# Point mutations in a minibinder against a BACK domain-containing protein

The target was a BACK domain-containing protein from *Ciona savignyi*.

Target sequence: MLQIKYVKDYCVGFLKDTLEVGNCLIVRAFAQMYNISELVTHCDNFFLDNFELVLNGPDFKELNPDETEALIRMAKTSDSSSEEMIFRSIMNWVKHDLENRQQFFKRFFQLIDIKKLPTSFLKVIKKTEWTWM

Starting binder sequence: PPSRRERRREYDRRMRRMVIAVARYFMAIELERVLERRARAGEPPPSTPEDLAEAVHEGRIIALDRLIPFFRRHVGEGGVFDRTLLELRA

Here is the predicted structure of the unmutated complex.
């Protein structure tokens, strides 16, 4: 009886079919942990199609620094990425646990092309946020 | 239009279904490993419902003992993910 394989295949199919902004990152983490390559690929494609919503979601804020960097780099490969949105996502991630994460801001800021940020945006950030940067 | 509480409950139901799917996948992997381990030890395949249930239970405990820390690392304690896994573990 192939019931074990059937259950595994069914579960992977179910996860692919029910992927949404709110579970994309945890499903991806599960798929990576168990080397389910087809599910990782599916999650990455979903992320690229929905990265602004995923990066603004609560699950993004729980990622470790390496996971966060990987997603930022992936989002930057999209032609539709906004440098302002990516910068806001980095700030939101750091501020979620400022005490432990402040050290990573410089590392992630190097991923930002400052020339693509609007001057008005930079003025607001300098006024409101630079005390911790 | 649905209320904020109603949207929260609907979200929790969807996340619970996802957690159960992940848990079932893990249980299947761990059952497979339990059966392989027993086969290497010379045990025959389970032939009765009782023998199968014993192997399934062992795999379930191993799977959930690994999944609970995994979800806690990624999404913290006490939420729908944690509650669902603890219910499955009980």
């Amino acid at each position: 009886m192939l019931q074990i394989k059937y259950v595994k295949d069914y579960c992977v199919g179910f996860l692919k079919d029910t992927l949404e902004v709110g579970n994309c990152l945890i499903v991806r983490a599960f798929a990576q942990m168990y080397n389910i390559s087809e599910l990782v690929t599916h999650c990455d494609n979903f992320f690229l199609d929905n990265f602004e919503l995923v990066l603004n979601g609560p699950d993004f804020k729980e990622l470790n620094p390496d996971e966060t960097e990987a997603l930022i780099r992936m989002a930057k490969t999209s032609d539709s990425s906004s440098e302002e949105m990516i910068f806001r996502s980095i700030m939101n991630w750091v501020k979620h646990d400022l005490e432990n994460r402040q050290q990573f801001f410089k590392r992630f800021f190097q991923l930002i092309d400052i020339k693509k940020l609007p001057t008005s945006f930079l003025k607001v950030i300098k006024k409101t946020e630079w005390t911790w940067m | 239009p649905p209320s904020r509480r109603e949207r929260r409950r609907e979200y929790d139901r969807r996340m619970r279904r996802m957690v159960i799917a992940v848990a079932r996948y893990f249980m299947a992997i761990e059952l497979e490993r339990v059966l392989e381990r027993r086969a290497r030890a010379g045990e025959p395949p389970p032939s009765t419902p009782e023998d199968l249930a014993e192997a399934v239970h062992e795999g379930r405990i191993i799977a959930l003992d690994r999944l609970i820390p995994f979800f806690r690392r990624h999404v913290g304690e006490g939420g729908v993910f944690d509650r669902t896994l603890l219910e499955l573990r009980a």

All structures, and all judgments of whether a mutation strengthened, weakened or maintained binding, were computed rather than measured.

## E32F

The first candidate, carrying E32F in the binder's first helix, ranked far worse than the starting design. E32 had rested against target I4 and formed a salt bridge with target K8. With phenylalanine there, the binder could not be placed reliably on the target. An uncharged ring cannot form that salt bridge, which may explain the drop.

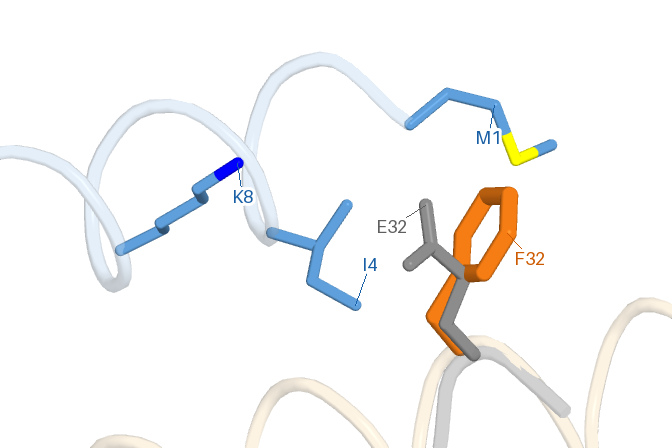
E32F with target M1, I4 and K8, showing the old side chain in gray, the new one in orange and target residues in blue. The close-ups each come from a single predicted structure, whose polar contacts are dashed; a bond that most other predictions lack is treated as absent in the text.

## M15N

M15N, also in the first helix, came out far behind the starting design in the prediction. The methionine had lain against target E20 and N23, whereas the mutant gave no dependable model of the complex. Asparagine is shorter and more polar, and perhaps could not cover the same surface.

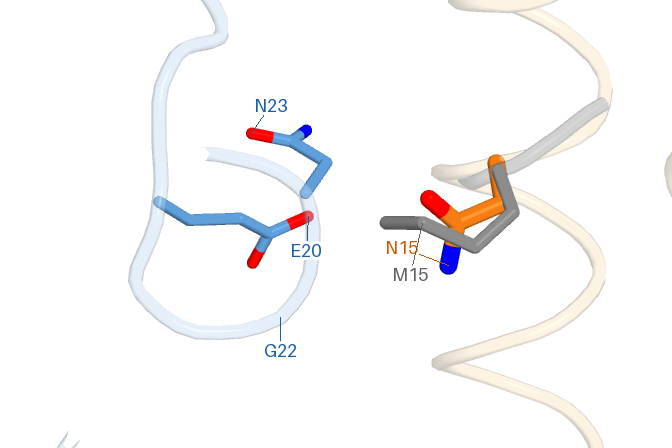
M15N beside target E20, G22 and N23.

## M18F

M18F made a much poorer predicted binder than the starting design. From the first helix, M18 had reached among target L15, N23, I26 and V27. No convincing bound arrangement emerged for the mutant. Both side chains are hydrophobic, so shape was the likelier problem: a rigid ring may not fit where a flexible chain did.

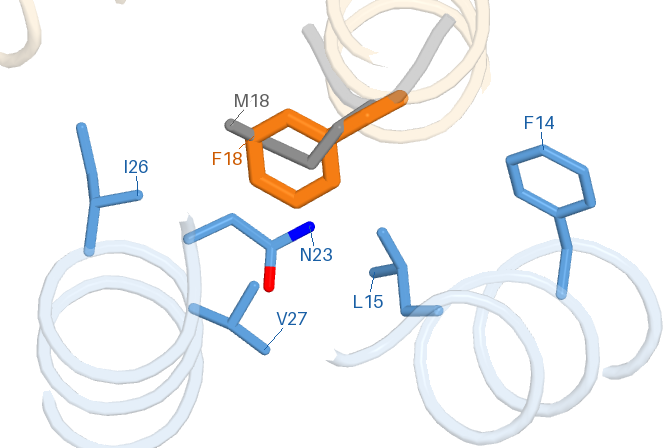
M18F among target F14, L15, N23, I26 and V27.

## L31Y

The L31Y candidate ranked worse than the starting design. Tyrosine kept the contact that this first-helix leucine had made with target I4, while binder M18 lost its contact with target N23. The larger side chain found no new partner, but the local contacts did not clearly explain the decline.

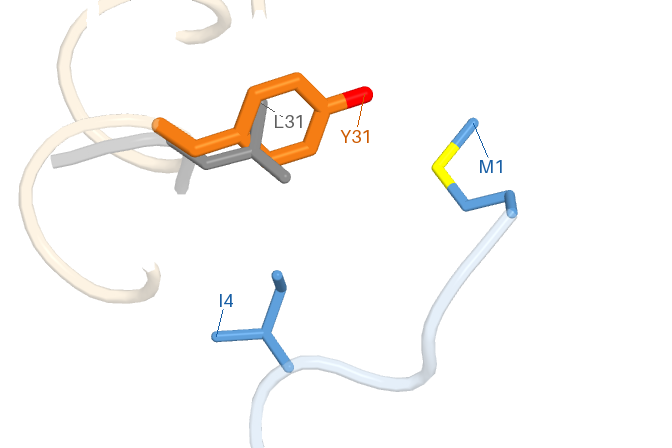
L31Y near target M1 and I4.

## F70Y

In the binder's second helix, F70Y was expected to hurt the starting design severely. F70 had sat against a hydrophobic patch formed by target I26, A29, F30 and M33, and the mutant's position on the target was uncertain. The added hydroxyl may have been hard to accommodate in this version of the interface.

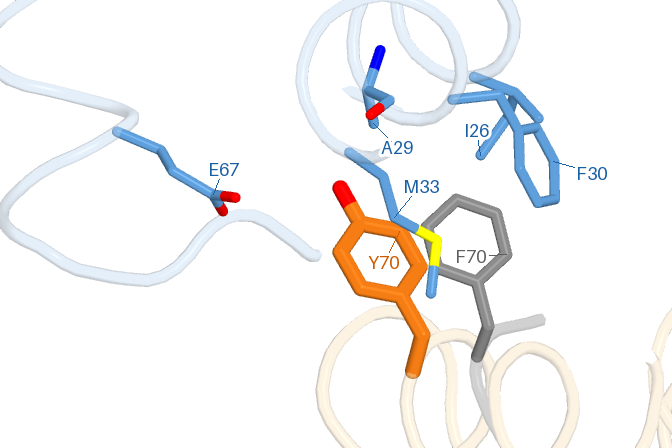
F70Y with target I26, A29, F30, M33 and E67.

## H74R

H74R came out ahead of the starting design in the prediction and was carried forward. The second-helix histidine had touched target I26 and A29 and hydrogen-bonded to target E67. Arginine gave up that packing but formed a salt bridge with E67, while binder M18 lost contact with target N23. Pairing a long, positively charged side chain with the glutamate plausibly outweighed those losses.

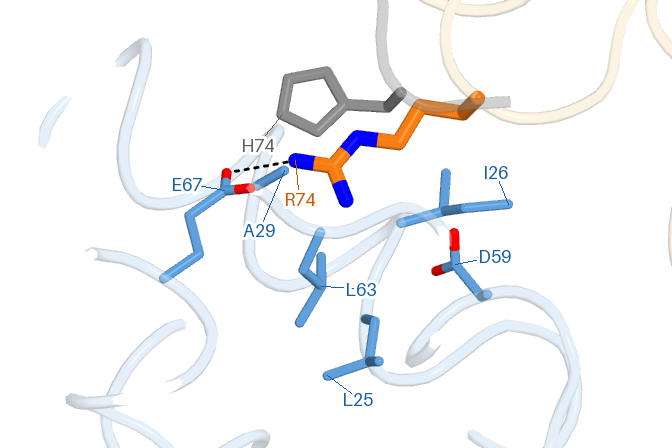
H74R with nearby target residues, including I26, A29, D59 and E67.

## M18Y

Added to the H74R design, M18Y ranked far worse and was not kept. In that background, binder M18 had packed against target V27; with tyrosine, no trustworthy complex was predicted. Together with M18F, this suggested that the site had little room for an aromatic ring, with or without a hydroxyl.

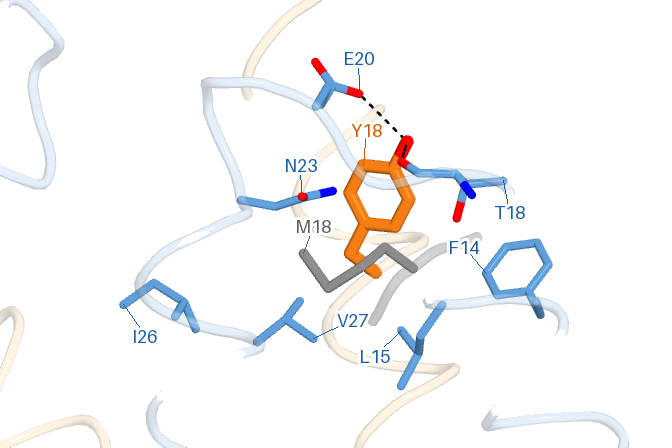
M18Y among target residues including L15, N23, I26 and V27.

## Y25L

Y25L gave a better predicted binder than H74R alone and joined it in the best design so far. In the first helix, Y25 had contacted target K8, C11, V12, F30, Y34 and I36. Leucine retained all but F30 and Y34. Meanwhile, binder I29 gained contact with target I36, and binder E30 packed against and hydrogen-bonded to target Y34. The smaller aliphatic side chain may have suited this largely nonpolar surface while letting its neighbors settle closer.

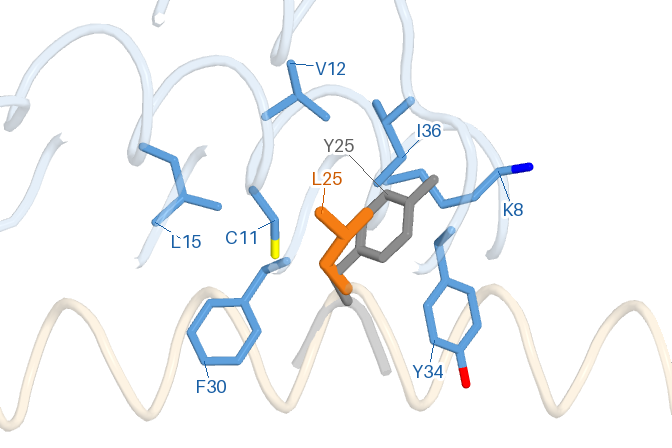
Y25L with target K8, C11, V12, L15, F30, Y34 and I36.

## I29L

By the score, I29L was inferior to the best design so far. Either side chain at this first-helix position touched target K8, Y34 and I36. The differences lay around target F30, which gained contact with binder L25 but lost binder L67 and F71. Moving the side chain's branch point may have indirectly disturbed the seating of the second helix. Isoleucine was retained.

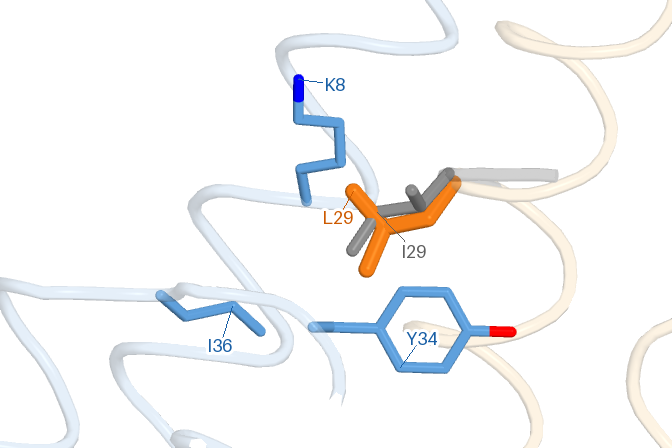
I29L beside target K8, Y34 and I36.

## F26A

F26A ranked better than the best design so far and was carried forward with H74R and Y25L. The first-helix phenylalanine had contacted target F30, M33 and Y34, and alanine still reached F30 and Y34. Elsewhere, binder L25 gained target F30, and binder A28 switched from target V7 to K8. Binder R66 lost a hydrogen bond to target Y34, and binder F71 lost contact with F30. Removing the ring may have relieved crowding, although these mixed changes did not establish a cause.

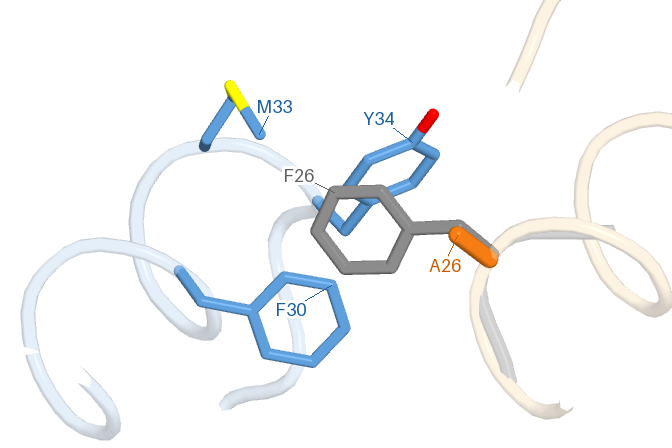
F26A facing target F30, M33 and Y34.

## F70Y with Y25L, F26A and H74R

Tried on the triple mutant, F70Y ranked about level with it and was not adopted. Tyrosine kept the phenylalanine's contacts with target A29 and M33 but lost I26 and F30. In possible compensation, binder R66 gained a hydrogen bond to the backbone of target M33, and binder R74 a salt bridge with target D59. The earlier penalty thus appeared to depend on the background, though no candidate isolated which intervening mutation removed it.

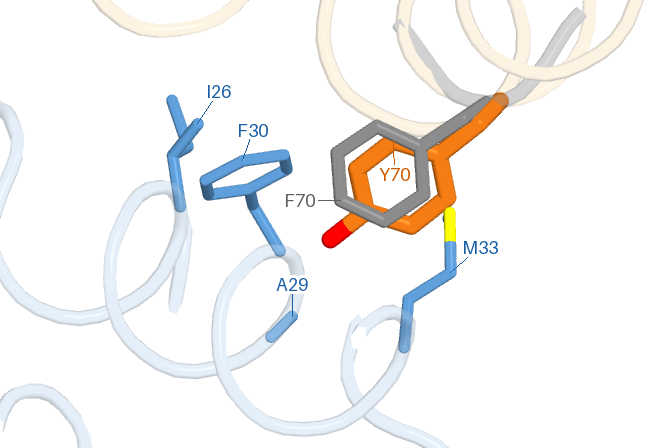
F70Y with target I26, A29, F30 and M33.

## V56A

V56A was expected neither to help nor to hurt, and the best design so far stayed unchanged. Neither valine nor alanine at this second-helix position made a consistent contact with the target, which probably explained the indifference.

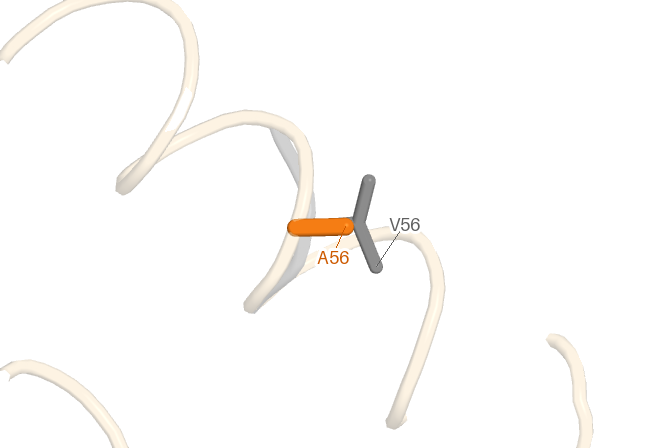
V56A, with no target residue near enough to be drawn.

## A63Y

The A63Y candidate came out roughly even with the best design so far and was set aside. Alanine in the second helix had only grazed target Y34, and the much larger tyrosine did no more. Extra bulk at this peripheral position apparently added no useful packing.

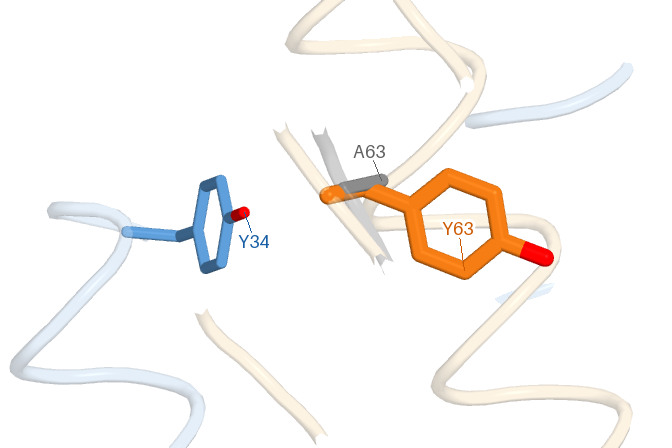
A63Y near target Y34.

## M15H

M15H left predicted binding about the same and was not retained. Methionine had packed against target E20 and N23, which histidine only brushed. Close packing here therefore seemed dispensable in this background, so its loss alone might not explain M15N. The two mutations were made on different designs, however, which limited the comparison.

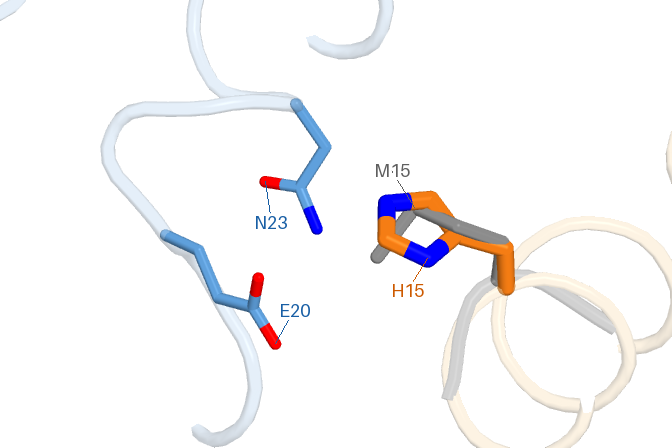
M15H beside target E20 and N23.

## R17M

With R17M in the first helix, the ranking hardly moved, and arginine stayed. Both side chains lay against target F14. That contact probably relied on arginine's hydrocarbon stretch, which methionine can mimic, more than on its charge.

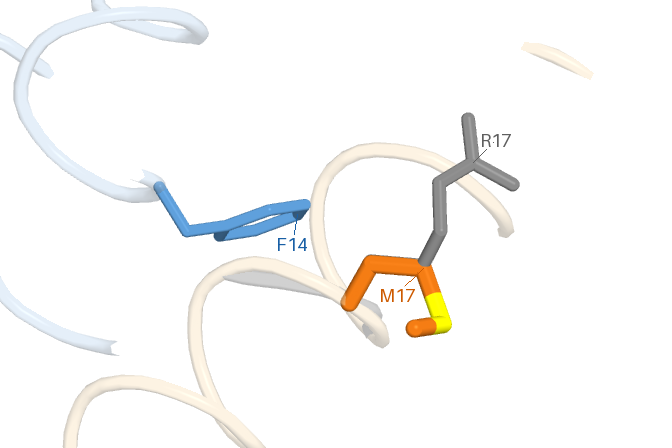
R17M next to target F14.

## L31I

L31I was comparable by the score to the best design so far and was not carried forward. Isoleucine only skimmed target I4, where leucine had made fuller contact. Considered alongside L31Y, this hinted that a modest aliphatic side chain mattered more here than tight packing.

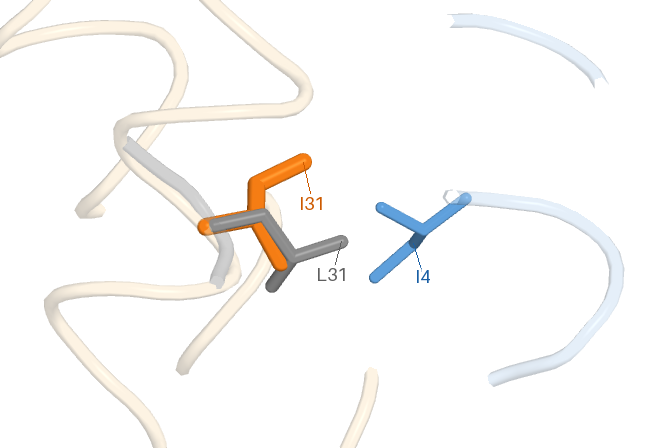
L31I beside target I4.

## V75F

V75F produced an equivalent predicted binder, leaving the best design so far in place. The second-helix valine had scarcely reached target I26 and D59. Phenylalanine packed against both, and binder P46 gained contact with target M1. The contacts did not explain why this added packing brought no advantage.

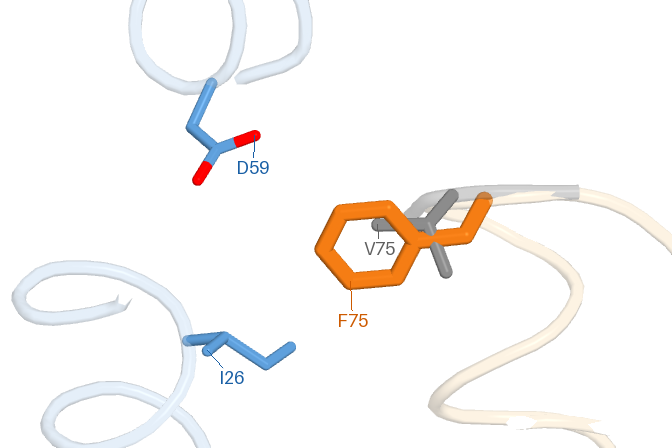
V75F with target I26 and D59.

## E30K

The first-helix charge reversal E30K ranked about the same as the best design so far and was not kept. Lysine preserved the packing against target Y34 but lost glutamate's hydrogen bond to it, and binder R33 also lost contact with Y34. Binder A28 regained target V7, and binder R66 hydrogen-bonded to the backbone of target M33. These changes may have balanced, and neither charge seemed preferred.

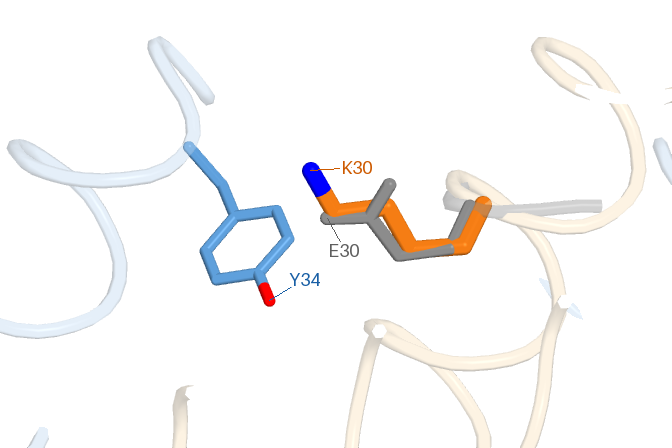
E30K next to target Y34.

## R14K

R14K made little difference in the prediction and was not adopted. Lysine preserved the salt bridge from this first-helix position to target E20, although binder M15 lost its contact with E20. Either positively charged side chain appeared adequate.

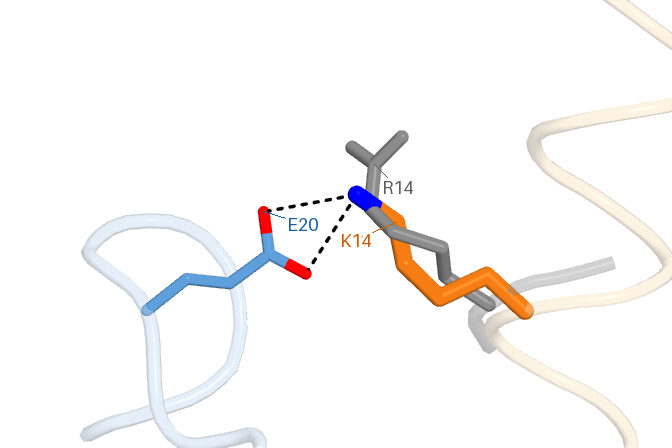
R14K beside target E20.

## Y25L, F26A and H74R together

The best design overall combined Y25L, F26A and H74R. It ranked far better than the starting design, and its interface was predicted with confidence.

Final binder sequence: PPSRRERRREYDRRMRRMVIAVARLAMAIELERVLERRARAGEPPPSTPEDLAEAVHEGRIIALDRLIPFFRRRVGEGGVFDRTLLELRA

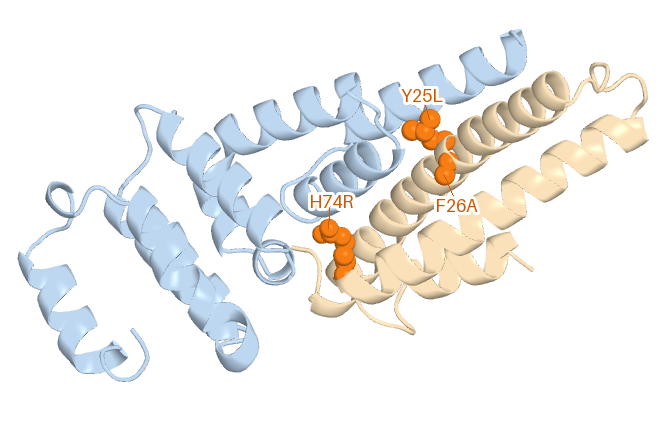
The final complex, with the target in pale blue, the binder in pale orange and the side chains that differ from the start as orange spheres.

## What the predictions favored

The modelled interface was mainly hydrophobic at its center. In the binder's first helix, A21, V22, L25, A26 and I29 covered a surface that included target C11, V12, F14, L15, F30, Y34 and I36. In the second, L67, F70 and F71 met target I26, A29, F30 and M33. The predictions favored restraint in side-chain size along the first helix: leucine over tyrosine at 25, alanine over phenylalanine at 26, and flexible methionine over either aromatic tried at 18. Shape also counted, with isoleucine preferred to leucine at 29. Phenylalanine was the safer choice at 70, where tyrosine was tolerated only in the later background.

Around this center, the predictions favored complementary charges: glutamate at binder position 32 for target K8, and arginine at 74 for target E67. Arginine or lysine served at 14 opposite target E20, as did leucine or isoleucine at 31 beside target I4. Binder positions 17, 30, 56, 63 and 75 accepted the mutations tried without benefit, and position 15 accepted histidine in place of methionine.

The changes to avoid, in the backgrounds tested, were phenylalanine or tyrosine at binder position 18, tyrosine at 31, asparagine at 15, and phenylalanine in place of the salt-bridging E32.